# Engineering a nanobody against a Eucalyptus S-protein homolog

The target, an S-protein homolog from Eucalyptus: MGKVTVLINNRLGGDAILRVHCKSKNNDLGVHDIKESWSFSFTPKFFGGTLFFCSFSWPGRFEWFDIYKEKRDVRFCEQCIWKISPKGPCRLSDSAEFDVCYPWNPKPPM

The starting nanobody, numbered sequentially along its chain: EVQLVESGGGVVQPGGSLRLSCVASRINYRIKYTAWYRQTPGNQRDWLATITKESSTFYADSVKGRFTVSRDNAKNTVYLQMNSLRPEDTALYYCRDQKRKYWGQGTLVTVSS

Computed backbone of the complex, before any changes:
Amino acid sequence: MGKVTVLINNRLGGDAILRVHCKSKNNDLGVHDIKESWSFSFTPKFFGGTLFFCSFSWPGRFEWFDIYKEKRDVRFCEQCIWKISPKGPCRLSDSAEFDVCYPWNPKPPM
Amino acid sequence: EVQLVESGGGVVQPGGSLRLSCVASRINYRIKYTAWYRQTPGNQRDWLATITKESSTFYADSVKGRFTVSRDNAKNTVYLQMNSLRPEDTALYYCRDQKRKYWGQGTLVTVSS
């Protein structure tokens, strides 16, 4: 398994700061206030089914999304580049478009 | 088959700058969706930067603010401008067409006093 980088781009609009807090089973990546972008890297576990779930907040909104889910993502990106807008996260695909889009998670990651 | 060919590597002092170039092995192949990576001995390749065909750019945090990826469509060339170089930037640097996903030979950058 090669190293994976997840990059989160703030596309909220205006001067809104995107607050992100990502965790996995064994790691808490802490709170990051993102003006433009933030990234982190990891090596997926062969049997572990690596999952990073995150809260995303900005004025008036609080959302959840699994920013990396091995079953969903490992075959599609080594650098997993996401744009975060109020509509939801969209990922860059091999077509060089942000056309892989998901709704926000409907409930907390608990 | 088409390969992307890296060049512009060399030896520079800390704090220095270097511009790497990425060109196609065939004159009729248009470089579009390109990423830069680097690799140190014994380690996996690290992604550094991506540029799309519309010239949108994305950077890993480790190089953000120091490295700039760009393209010149008239020359069919993608560049990586590296500023404020550190010894930790010493590595073999690769560009890769993200649709074809082949690796070239790379170009060596050495940052040392």

All structures and effects on binding described here are computed estimates, untested by experiment.

## Trial 1

Engagement of the target by the nanobody variant A35->I, T52->F, F58->Y, K101->Y is predicted to wane sharply. In the starting binder, F58 of CDR2 rests against target N9, I81 and F98, while K101 of CDR3 forms a salt bridge with target D94. The variant cannot be placed reliably, so its contacts offer no explanation. The starting design remains the parent sequence, the one on which further mutations are made.

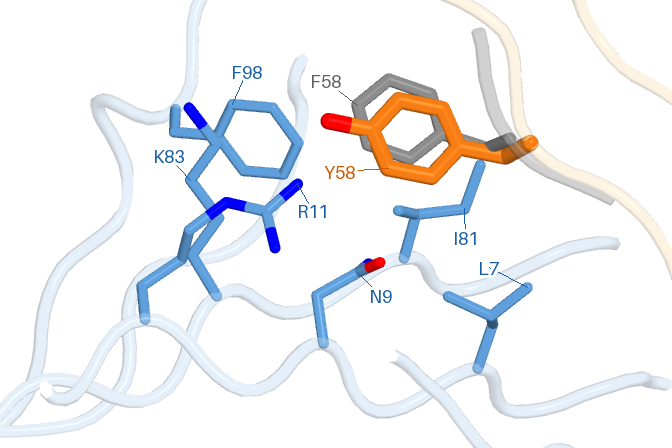
F58->Y near target N9, I81 and F98, with the old side chain gray, the new one orange and target residues blue. Throughout, dashed lines are the polar contacts of just the one model drawn; the text counts only contacts that most of the models share.

## Trial 2

For predicted binding, the combination A35->K, F58->L, Y59->D, K101->T is very harmful. It removes the aromatic ring at 58 and the charge that pairs with target D94, and adds charges where the binder grazes target Q79 and L7. Any of these could matter, but no trustworthy complex emerges to distinguish them.

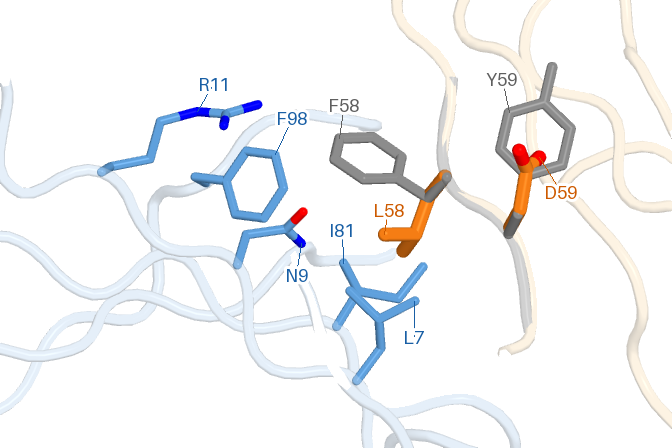
F58->L and Y59->D, overlaid on the parent's pose, near target L7, I81 and F98.

## Trial 3

Y33->N has a favorable predicted effect on binding. In CDR1, the tyrosine lies against target L92, D94 and A96; the smaller asparagine instead hydrogen-bonds to the backbone of target S93. Binder T52 and K53 gain hydrogen bonds to target E97 and the S95 backbone, respectively, although framework Q44 and W47 give up some contacts. Removing the bulky ring may let CDR2 settle against this polar target loop. N33 enters the parent sequence.

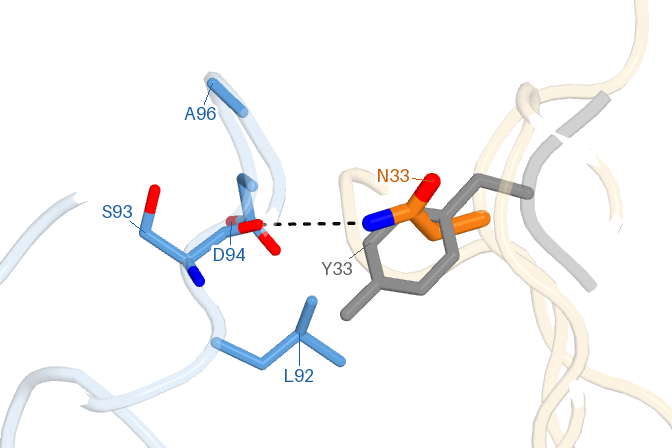
Y33->N beside target L92, S93, D94 and A96.

## Trial 4

Together, S56->K, F58->S and R96->K appear to impair modeled binding severely. The binder adopts a different pose, in which S58 touches target A96 instead of the largely hydrophobic patch of L7, N9, I81 and F98. Binder position 56 loses its hydrogen bond to target E97. Although K96 keeps a positive charge, it does not reproduce the arginine's salt bridge with target E78.

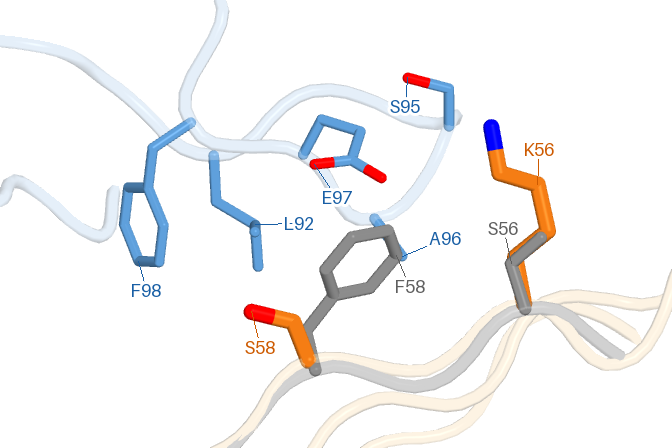
F58->S and S56->K near target A96, E97 and F98, with the parent overlaid on the new pose.

## Trial 5

With K53->Q, E54->H, F58->W and R96->N, predicted affinity is greatly compromised. Tryptophan reaches the same target residues as phenylalanine, but N96 loses the salt bridge to target E78, and Q53 the hydrogen bond to the target S95 backbone. These polar losses plausibly contribute, though no mutation is isolated.

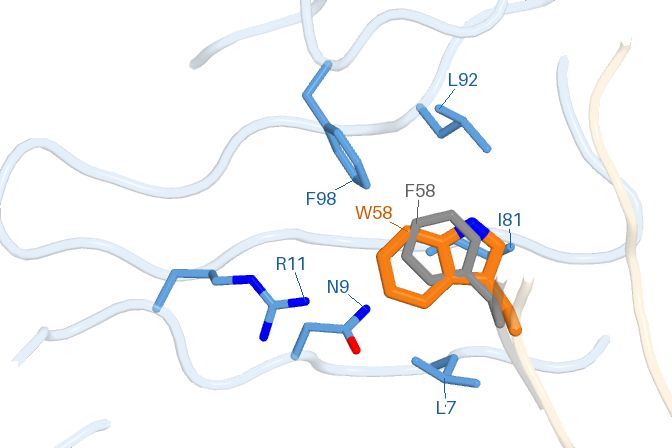
F58->W among target L7, N9, I81 and F98.

## Trial 6

Under A35->Y, T52->H, S56->K and Q98->K, binding is expected to be far worse. The parent's T52 and S56 both hydrogen-bond to target E97, and both small hydroxyl side chains are replaced. Tyrosine also adds bulk near target Q79. Crowding is conceivable, but the variant's placement is too uncertain to show it.

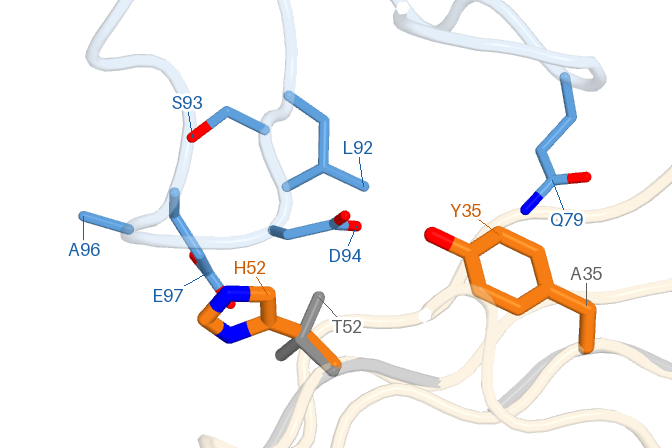
T52->H and A35->Y, overlaid on the parent's pose, near target Q79, L92 and E97.

## Trial 7

Modeled engagement by the Q98->R variant falls steeply. The CDR3 glutamine only brushes target Q79 and D94, and arginine likewise only brushes target Q79, L92 and S93. Elsewhere, some packing is gained, but binder N33 and T52 lose their hydrogen bonds to target S93 and E97. In this setting, the longer side chain may disturb its neighbors without securing a hold of its own.

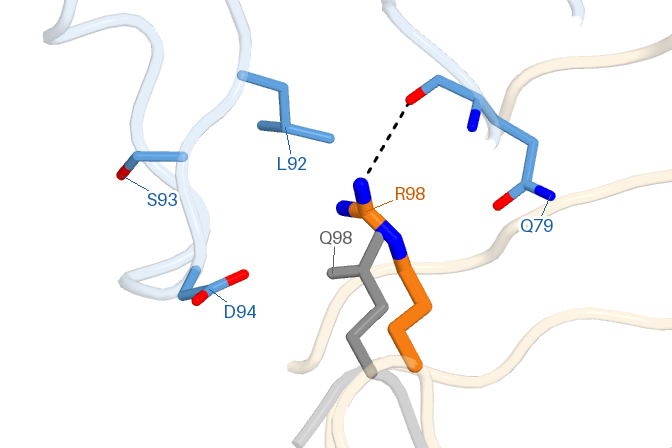
Q98->R beside target Q79, L92, S93 and D94.

## Trial 8

For predicted binding, K53->R is essentially inconsequential. The CDR2 lysine hydrogen-bonds to the target S95 backbone, whereas arginine finds no lasting partner. Binder W47 meanwhile regains contact with target L7. The hydrogen bond thus seems dispensable or readily offset, and the parent sequence keeps K53.

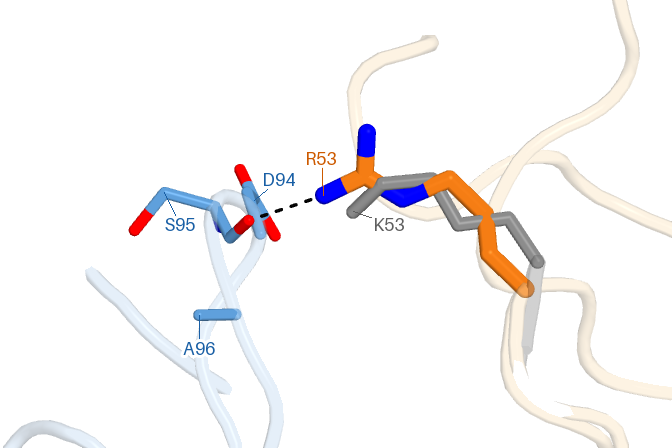
K53->R near target D94, S95 and A96.

## Trial 9

The set A35->N, E54->P, F58->I is computed to be strongly unfavorable. Proline removes a negative charge close to target E97, but also constrains the CDR2 backbone. Isoleucine is hydrophobic, yet lacks the flat ring that covers target L7, N9, I81 and F98. Without a dependable model of the complex, the cause stays open.

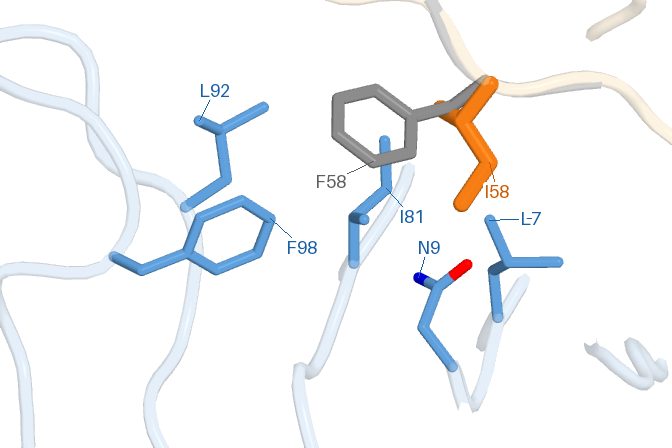
F58->I, overlaid on the parent's pose, near target L7, N9, I81 and F98.

## Trial 10

A35->F, T52->E and S56->T appear to weaken predicted binding greatly. The pose shifts: F35 meets target Q79 and I81, E52 pairs with target K83 and hydrogen-bonds to N9, and T56 hydrogen-bonds to target R11. The former hydrogen bonds to target E97, S93 and T43 disappear. Chemically sensible new contacts need not compensate for displacing an existing interface.

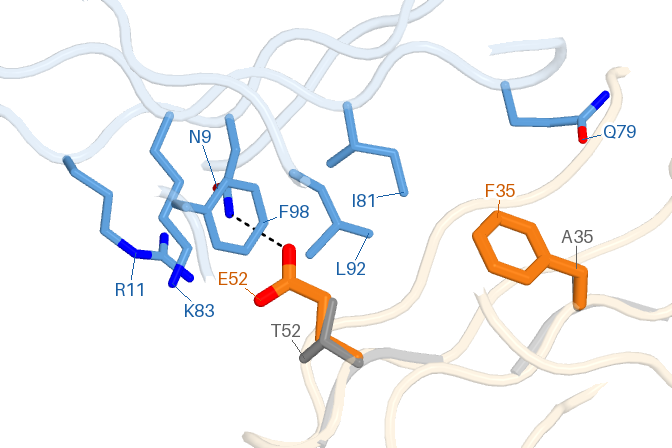
T52->E and A35->F near target N9, Q79, I81 and K83, with the parent overlaid on the new pose.

## Trial 11

With T52->I, predicted affinity is about unaltered. Isoleucine cannot make threonine's hydrogen bond to target E97, but keeps contact with target L92 and adds A96. Binder K53 switches from the target S95 backbone to a salt bridge with E97, while binder N33 releases target S93. Gains and losses seem to balance, and the mutation is not retained.

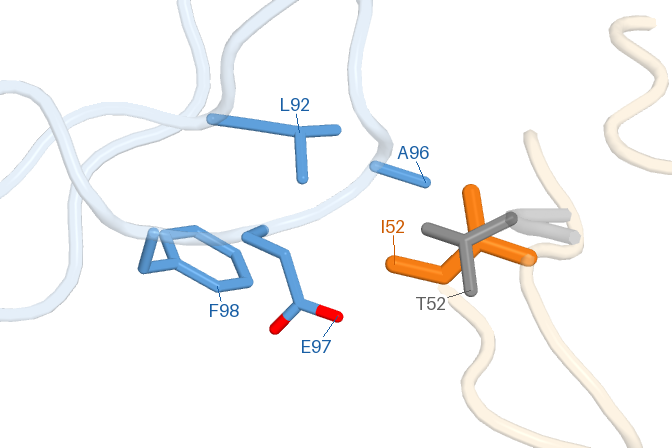
T52->I beside target L92, A96 and E97.

## Trial 12

Under I31->L, T52->V, S56->L and Q98->N, modeled binding is largely unaffected. Positions 52 and 56 surrender their hydrogen bonds to target E97, which again pairs with binder K53. V52 touches target A96, N98 hydrogen-bonds to target Q79, and position 31 still makes no steady contact. This looks like another even exchange, and the parent sequence stands.

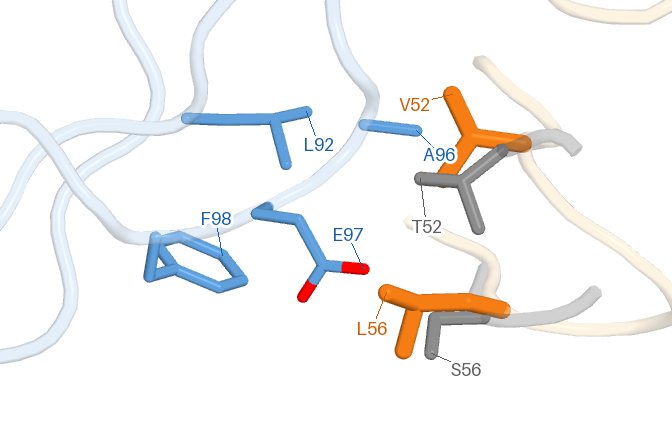
T52->V and S56->L near target A96, E97 and F98.

## Trial 13

Engagement by the E54->Y variant is predicted to persist nearly unchanged. Tyrosine removes a likely repulsion with target E97 and leans on target A96. Relieving like charges might be expected to help, but an exposed pair may cost little in water, and packing is both gained and lost elsewhere. The parent sequence keeps E54.

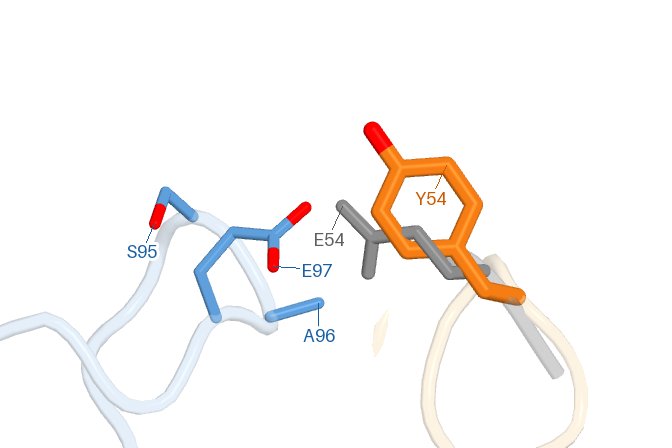
E54->Y beside target S95, A96 and E97.

## Trial 14

For computed binding, the combination T50->P, E54->A, F58->Y, R96->K is highly damaging. In the parent, T50 and F58 both contact target I81, and R96 pairs with target E78. Proline might distort the binder's backbone, and even the conservative exchanges alter hydrogen bonding, but no credible pose is available to test these ideas.

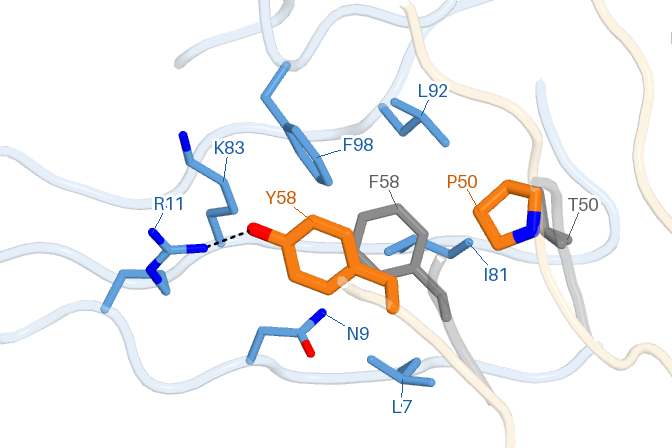
F58->Y and T50->P near target L7, I81 and F98.

## Trial 15

The prediction for S56->N, F58->Y, R96->H and Q98->L is markedly unfavorable. Y58 still covers target L7, I81 and F98, though no longer N9, and L98 merely skims target Q79. N56 and H96 lose the links to target E97 and E78. As in trial 5, an aromatic ring at 58 seems insufficient when polar contacts fail.

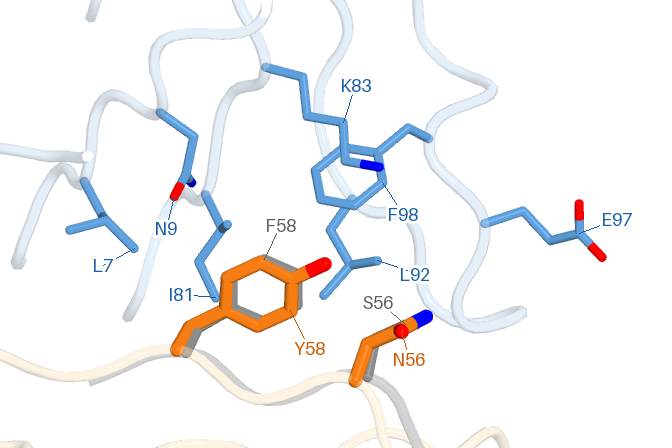
F58->Y and S56->N near target L7, I81, E97 and F98.

## Trial 16

Together, T52->I, S56->E and Q98->R appear to improve modeled binding. I52 sits against target L92 and A96, and E56 trades a hydrogen bond to target E97 for a salt bridge with target K83. Binder K53 takes over pairing with E97. R98 now lies along target L92 and hydrogen-bonds to the S93 backbone, which binder N33 releases.

Alone, T52->I is about neutral and Q98->R very harmful in the predictions. The gain therefore suggests a contribution from E56, cooperation among the mutations, or both. All three enter the parent sequence.

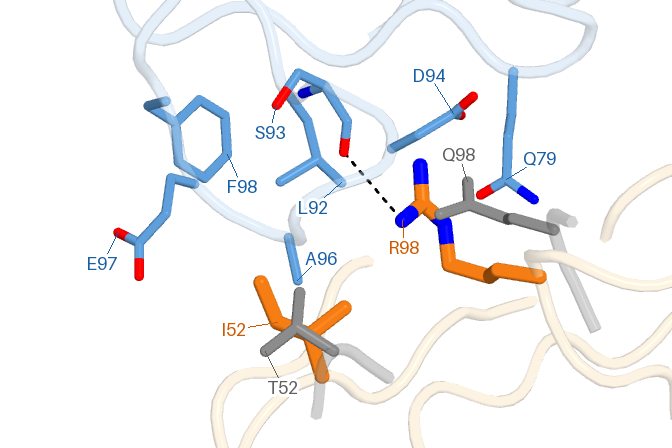
T52->I and Q98->R near target L92, S93 and A96.

## Trial 17

With T34->V, E54->N, S55->G and R98->M, predicted affinity is improved. Methionine gives up the hydrogen bond to target S93 but keeps contact with target L92, a suitable partner for its nonpolar chain. Binder N33 and K53 gain packing against target A96, while binder Y37 loses its hydrogen bond to target Q79. Positions 34, 54 and 55 make no steady target contact before or after, so any contribution is probably indirect, perhaps through loop shape or charge. All four mutations are carried forward, their separate effects unknown.

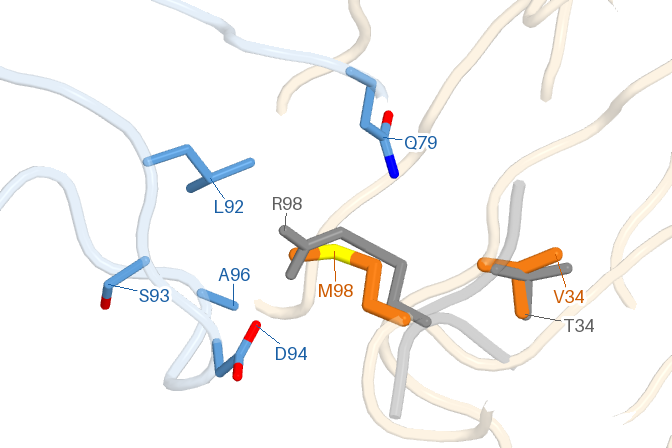
R98->M and T34->V with target Q79, L92, S93 and A96.

## Trial 18

Under N33->S, I52->N, K53->L and F58->L, predicted binding is much worse. The first three positions all contact target A96 in the parent, and K53 also pairs with target E97. The mutations make 52 polar, strip the charge from 53 and remove the ring at 58. The variant has no reliable placement, so the loss cannot be apportioned, and the parent sequence stands.

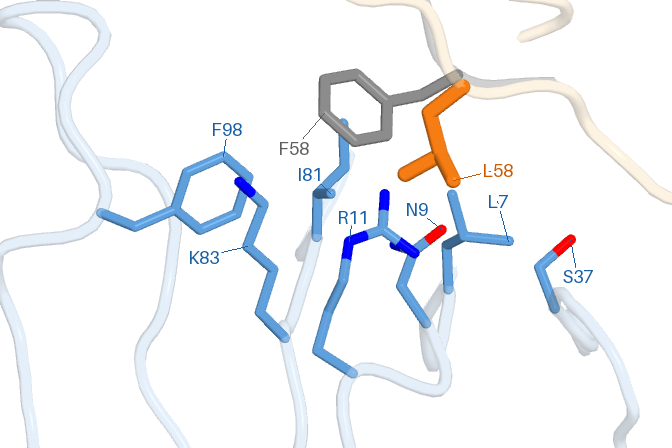
F58->L, overlaid on the parent's pose, near target L7, N9, I81 and F98.

## What the target asks of a binder

The best design overall comes from trial 17: EVQLVESGGGVVQPGGSLRLSCVASRINYRIKNVAWYRQTPGNQRDWLATIIKNGETFYADSVKGRFTVSRDNAKNTVYLQMNSLRPEDTALYYCRDMKRKYWGQGTLVTVSS

It carries Y33->N, T34->V, T52->I, E54->N, S55->G, S56->E and Q98->M, and is predicted to bind far better than the start, with a confidently modeled interface.

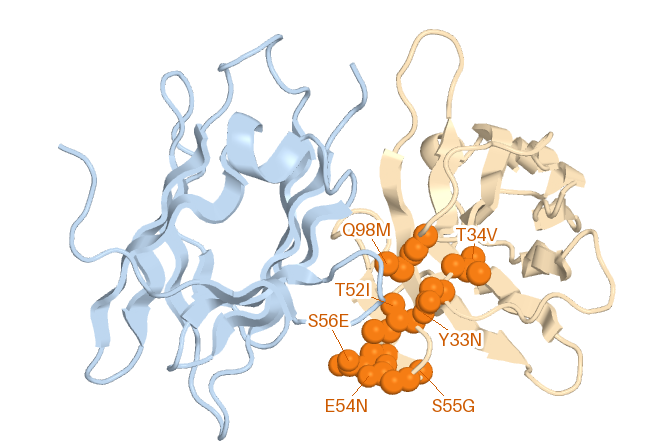
The final complex, with the target pale blue, the binder pale orange and side chains that differ from the start as orange spheres.

Much of the modeled interface rests on framework residues that are never varied. Binder W47 covers target T5, L7, Q79 and I81, and binder D46 pairs with target K3. Binder Q44 hydrogen-bonds to target M1 and T43, while binder D61 and K64 hold target S39 and S37.

Facing the target stretch from L92 to E97, the predictions favor asparagine over tyrosine at binder position 33, the only gain traced to a single mutation. They also favor, in combination, nonpolar side chains at 52 and 98 against target L92, lysine at 53 opposite target E97, and glutamate at 56, which finally pairs with target R11 and K83.

The predictions further favor keeping phenylalanine at 58 on the hydrophobic patch, arginine at 96 opposite target E78, and a small alanine at 35. Every variant altering one of these fares far worse, although always alongside other mutations. The changes to avoid are thus larger residues at 35, replacements of F58 or R96, and arginine at 98 without accompanying changes in CDR2.